A phenylalanine, flanked by aliphatic side chains along a helix, sits at the heart of this site on a helix-turn-helix type 11 domain-containing protein from Acinetobacter. Facing it is a 75-residue minibinder. All structures and binding effects here are computed, and none has been tested at the bench.

Target sequence: MKDLHDDKTLDWVGMPKGHVAIFERMLTVLLVIKETPIATNAEVQKVINVSTRTAQRYTSQLESAGYIKRKVCSYSDEHRFFLTDKAKELFKVTL

Starting binder: SSKKERERRNREMARLFAKVFFRFLRRIFGPRFRKKSRRRARRVFKDLAIDLFGFSEKTAEKGWRIYMRMYEAAQ

A model of the two together, with the target as the first chain:
């Protein structure tokens, strides 16, 4: 990661090609959470076809960035995901 | 490598990100999103680029302009 005093931003050229696929998957995660009444990590993993650890990494990154939040289900040890207001802006584009 | 080569590669990568975002928006919104939602789509694209990948406002804006050229060409 670059020094904050030298450059606070990444240039597009410094981004590995694999990050394009990550971006697409993160957008898909947001869509799954929007469209799925009970969106768990299992539903996310199923749709984007990745390992459990990878799905958890994406949801954790989206949560840390403020796009989703999670709650524990009453009769399950599974977490249920919800879009924040920040993420809902994406889905208001058509309005 | 040279400044020109770095800038060319920079535009290529931004184009790939813009292509993904364009495909996603079209899947969700269809062809109707172009006029009423442009300001919001621009803001959302730039925020995602900044928040998830650490781009500056300026670099995120460059990526958005590439996206808009792709969107208009797809008419």
């Amino acid at each position: 990661m670059k020094d904050l005093h030298d450059d606070k931003t990444l240039d597009w050229v410094g981004m590995p090609k694999g990050h394009v696929a990550i971006f697409e998957r993160m957008l898909t995660v947001l869509l799954v959470i929007k469209e799925t009444p009970i969106a768990t990590n299992a539903e996310v993993q199923k749709v984007i076809n990745v390992s459990t650890r990878t799905a958890q990494r994406y949801t954790s990154q989206l949560e840390s960035a403020g796009y989703i939040k999670r709650k524990v289900c009453s009769y399950s040890d599974e977490h249920r995901f919800f879009l924040t207001d920040k993420a809902k802006e994406l889905f208001k584009v058509t309005l | 490598s040279s400044k020109k080569e770095r800038e060319r590669r920079n535009r290529e990568m931004a184009r790939l990100f813009a292509k993904v975002f364009f495909r996603f928006l079209r899947r969700i919104f269809g062809p109707r999103f172009r006029k009423k939602s442009r300001r919001r789509a621009r803001r959302v694209f730039k925020d995602l680029a900044i928040d998830l990948f650490g781009f500056s406002e300026k670099t995120a804006e460059k990526g958005w302009r590439i996206y808009m050229r792709m969107y208009e060409a797809a008419q």

That phenylalanine is target F23. The binder's first helix runs across it, from target W12 to L31 and F91, while its second helix reaches target Y67 and the stretch from K86 to V93. Each variant is built on the parent sequence, meaning the best design so far, and every change is in the binder.

Scoring of the modeled V20E + L48K variant places it far below the parent sequence. Binder V20 lies against target F23 and E24, and binder L48 against target F23 and Y67. The variant cannot be placed reliably, so its contacts are unknown. Burying charges around an aromatic ring is probably costly, though the two changes cannot be judged separately.

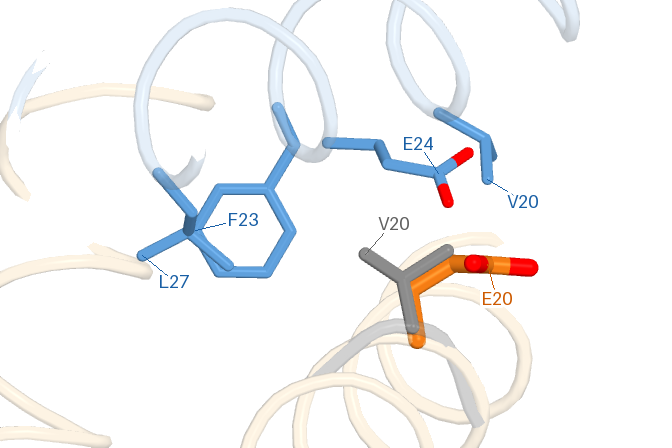
V20E is overlaid on the parent pose, with the old side chain gray, the new one orange, and target V20, F23, E24 and L27 blue. The close-ups each come from a single predicted structure, whose polar contacts are dashed; a bond that most other predictions lack is treated as absent in the text.

With M13Y + R40E in place, the binder is predicted to underperform the parent sequence badly. Tyrosine keeps the methionine's contacts with target W12 and K17 and adds V13, M15 and P16. At binder position 40, however, the salt bridge to target E89 disappears, as does the contact with K92. Putting one acid near another plausibly outweighs any extra packing.

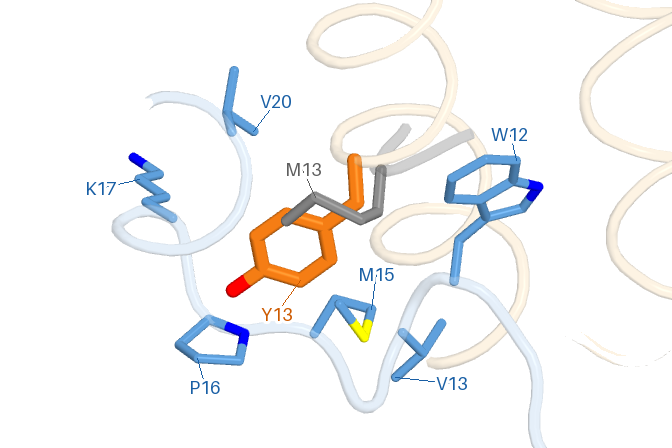
M13Y is shown with target W12, V13, M15, P16 and K17.

For the F17L variant, the predicted strength of binding shrinks. The binder's phenylalanine spans target W12, M15, H19, V20 and F23, whereas leucine reaches only W12 and F23. The binder shifts, and its N10 loses a hydrogen bond to the backbone of target V13. Leucine seems too small for this space, and new polar contacts elsewhere do not compensate.

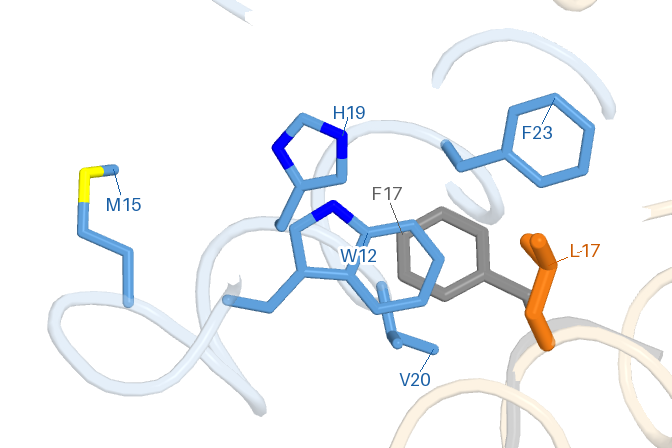
F17L is shown with target W12, M15, H19, V20 and F23.

The model says F29S greatly strengthens the interface. At the end of the binder's first helix, phenylalanine rests on target F91 and V93, while serine only grazes T94. Binder L25 now meets target V93, but binder F33 and S37 lose contacts. A smaller residue may ease crowding near the target's tail, although the contacts do not explain so large a gain. F29S is carried forward.

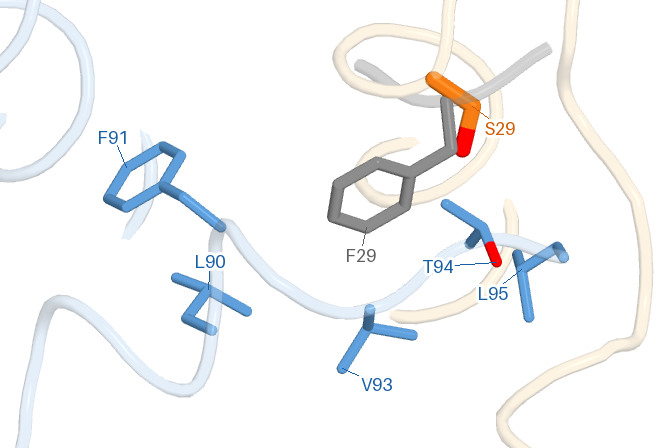
F29S is shown with target F91, V93 and T94.

Computed scoring puts M13I about level with the parent sequence. Methionine here touches target W12 and M15, and isoleucine keeps both while adding V13. Either hydrophobic side chain apparently serves against this target loop, and the parent keeps M13.

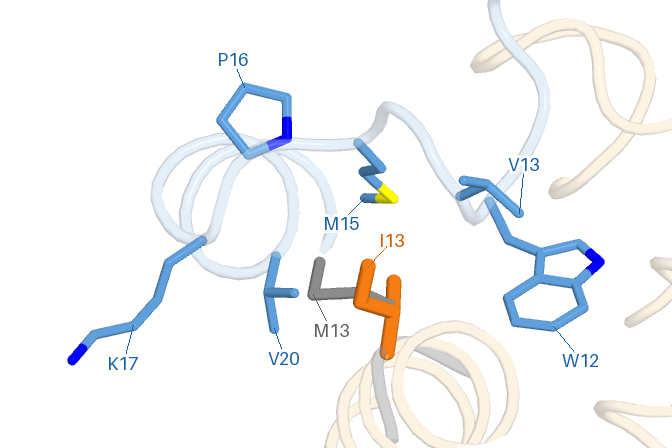
M13I is shown with target W12, V13 and M15.

With F24A in place, the binder is expected to fall far short of the parent sequence. The ring projects from the first helix into a hydrophobic patch formed by target L27, L31, L90 and F91. Alanine retains only L27, presumably leaving a cavity where the ring bridges two target helices.

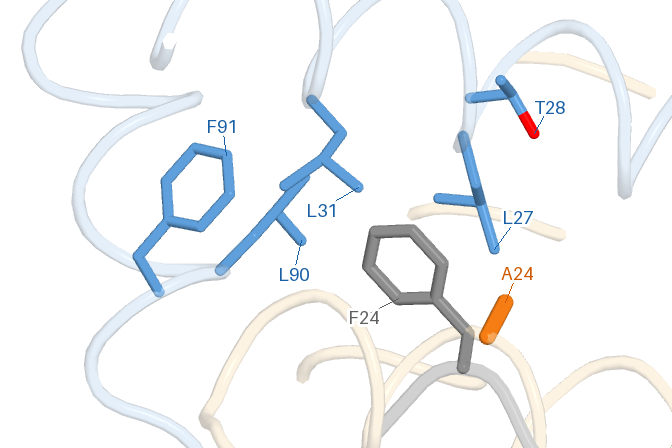
F24A is shown with target L27, L31, L90 and F91.

For R27Y, modeled binding weakens. The arginine, late in the first helix, only brushes target T28 and L31, while tyrosine settles against L31. That closer contact does not explain the loss, though a flexible, charged side chain may suit this edge of the site better than a ring.

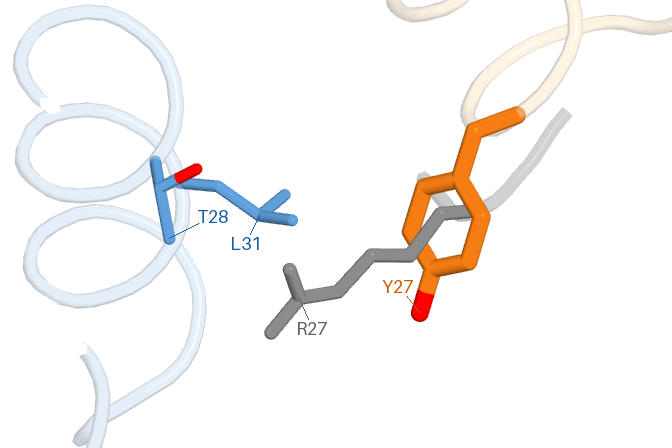
R27Y is shown with target T28 and L31.

In the model, L16D + K19L strengthens the interface. Binder L16 lies against target K17 and V20; aspartate keeps V20 and hydrogen bonds to target H19. Binder position 19 makes no lasting contact with either side chain. The new hydrogen bond is the likelier source of the gain, which comes despite lost contacts with target W12 and V13, but neither change is tested alone. Both join the parent sequence.

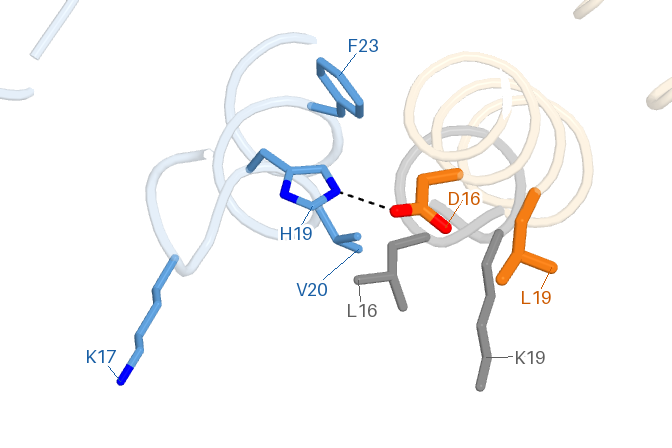
L16D + K19L is shown with target K17, H19, V20 and F23.

Scoring of the F33S + R40L model places it below the parent sequence. In the binder's loop, F33 has no stable partner, and serine just skims target L95. Leucine at position 40 preserves packing against target K92 and V93 but cannot pair with E89. The missing charge is the most visible liability.

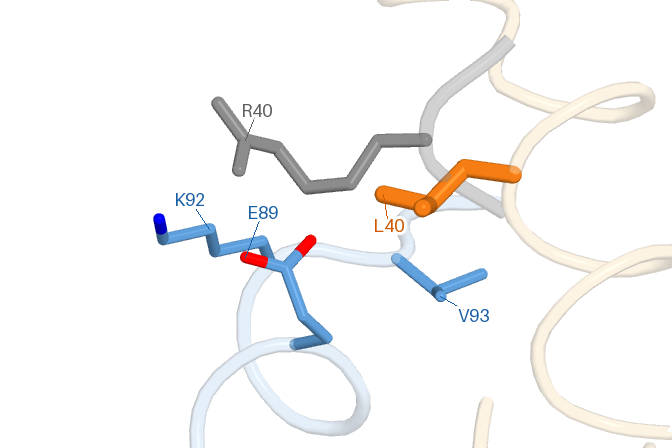
R40L is shown with target E89, K92 and V93.

With S29F + R39K in place, the binder is predicted to roughly match the parent sequence, which is retained. The restored phenylalanine adds target F91 and V93 to the serine's contact with T94, and neither residue at binder position 39 engages the target steadily. Given the large predicted gain from removing this ring earlier, its effect may depend on the surrounding sequence, including R39K.

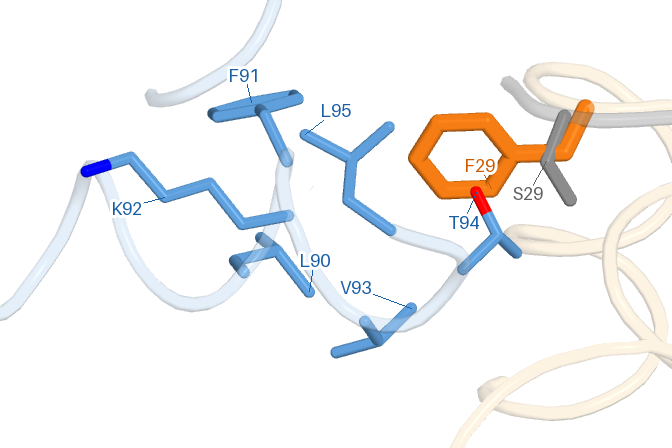
S29F is shown with target F91, V93 and T94.

For R40I + D51A, predicted binding drops sharply. The second helix gives up both of its salt bridges, from binder R40 to target E89 and from binder D51 to target K86. Isoleucine still touches target E89 and alanine finds A65, but nonpolar contact appears a poor substitute for charge pairing along this surface.

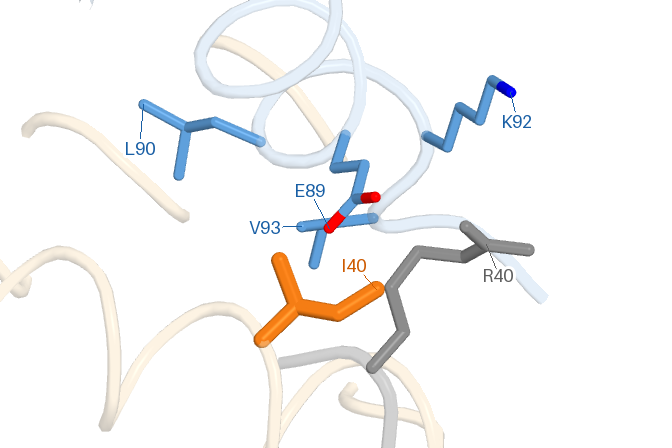
R40I is shown with target E89, L90, K92 and V93.

The model says F24L + L25M leaves the interface about as strong as before. Leucine at binder position 24 holds target L27 and L90 but releases L31 and F91, while position 25 trades target V93 for L90 and T94. The binder shifts, bringing its F21 onto target L90 and its R27 onto target L31. This repacking may make up for the smaller side chain. Neither change is kept.

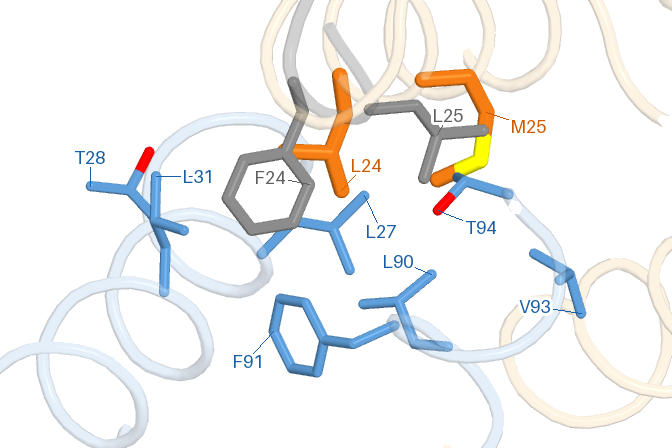
F24L + L25M is shown with target L27, L31, L90, F91, V93 and T94.

The computed ranking puts I28F + L52H far below the parent sequence. At binder position 28, phenylalanine keeps target L31 and F91 but loses T94. Binder L52, at the end of the second helix, nestles among target M26, Q61, L62 and A65, where histidine finds no lasting hold. Vacating this largely nonpolar pocket is the likelier cause, although I28F may contribute.

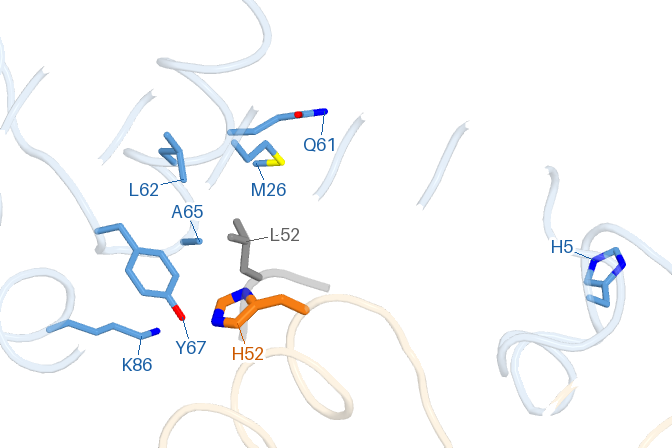
L52H is shown with target M26, Q61, L62 and A65.

With V44L + L48R in place, the binder is expected to do far worse than the parent sequence. Binder V44 fits against target E89, L90 and V93, and binder L48 against target L27 and Y67. No dependable arrangement emerges for the variant. As with lysine earlier, a charge at position 48 probably resists burial, though both variants carry a second change and the larger leucine could also crowd its neighbors.

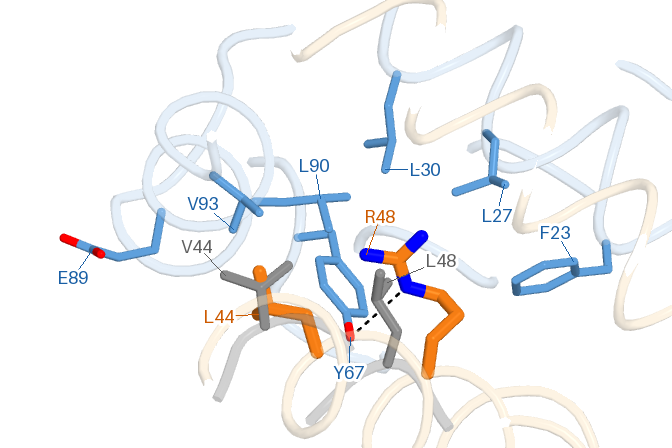
V44L + L48R is shown with target L27, Y67, E89, L90 and V93.

For N10W + V20Y, computed binding strength falls steeply. Binder N10 by now only grazes target T9 and L10, whereas binder V20 sits directly against target F23 and E24. The variant's placement is too uncertain to read contacts from. Together with V20E, this suggests that position 20 needs a compact nonpolar residue, but the tryptophan could share the blame.

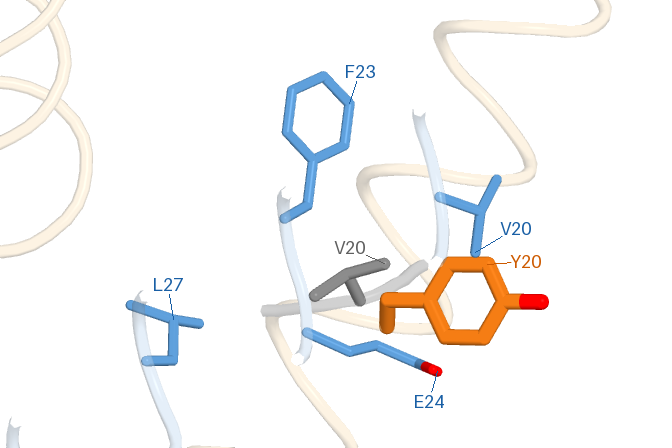
V20Y is overlaid on the parent pose beside target V20, F23, E24 and L27.

According to the model, R40F greatly weakens the interface. Arginine pairs with target E89 and lies along K92 and V93, while phenylalanine scarcely reaches V93. This change isolates position 40 and agrees with the paired variants carrying glutamate, leucine or isoleucine there. Arginine seems to suit the spot because it offers a positive tip on a long stem that can also pack.

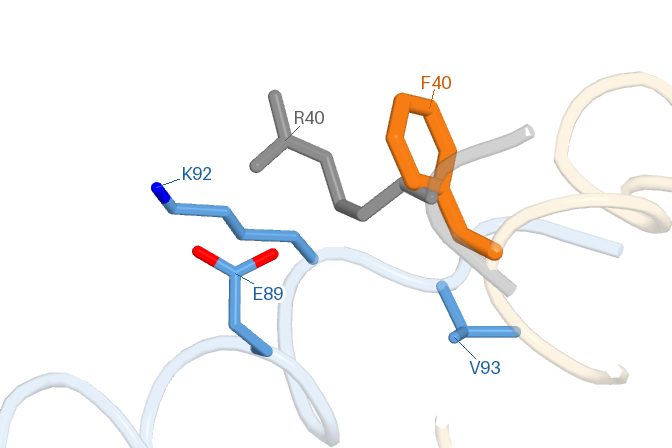
R40F is shown with target E89, K92 and V93.

Scoring of modeled S29E + K35L places it above the parent sequence. Glutamate keeps the serine's contact with target T94 and adds a hydrogen bond to it. In the binder's loop, K35 has no consistent partner, and leucine lightly touches target V93, T94 and L95. The binder shifts, and its R34 forms a backbone-to-backbone hydrogen bond with target L95, although binder R40 loses its packing on target K92 and V93. A closer hold on the target's tail may explain the gain, which belongs to the pair. Both changes are kept.

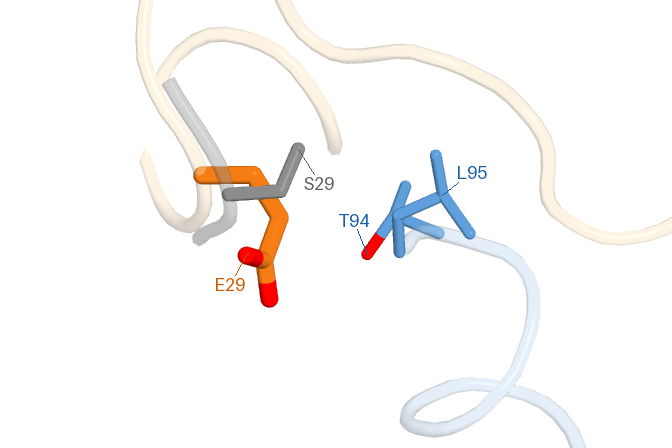
S29E is shown with target T94 and L95, with the previous binder overlaid on the new pose.

The best design overall is this one, which differs from the start by L16D + K19L + F29E + K35L. It is predicted to bind far better than the starting binder, and its interface is modeled with confidence.

Final binder: SSKKERERRNREMARDFALVFFRFLRRIEGPRFRLKSRRRARRVFKDLAIDLFGFSEKTAEKGWRIYMRMYEAAQ

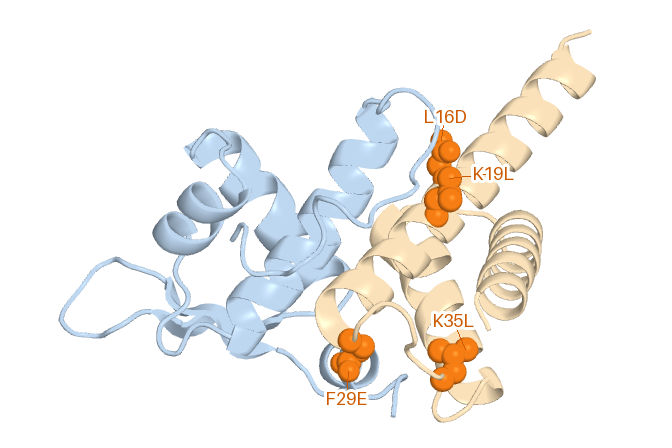
The whole final complex is shown with the target pale blue, the binder pale orange, and side chains that differ from the start as orange spheres.

The predictions favor a binder with a hydrophobic center. On its first helix, that means an aromatic residue at 17 and a compact one like valine at 20 against target F23, plus a substantial nonpolar side chain at 24 against target L27 and L90. Phenylalanine serves there, as does leucine when accompanied by M25. On the second helix, binder V44, L48 and L52 cover target L90, Y67 and the pocket around M26 and L62, although the evidence for these comes from paired changes.

Around that center, the predictions favor polar partners: binder R40 for target E89, binder D51 for target K86, binder D16 for target K17 and H19, and binder E29 for target T94. Of these, only R40 is tested by a change of its own. They disfavor charge at binder positions 20 and 48, bulk at 20, leucine at 17, alanine at 24, tyrosine at 27, histidine at 52, and loss of the positive charge at 40.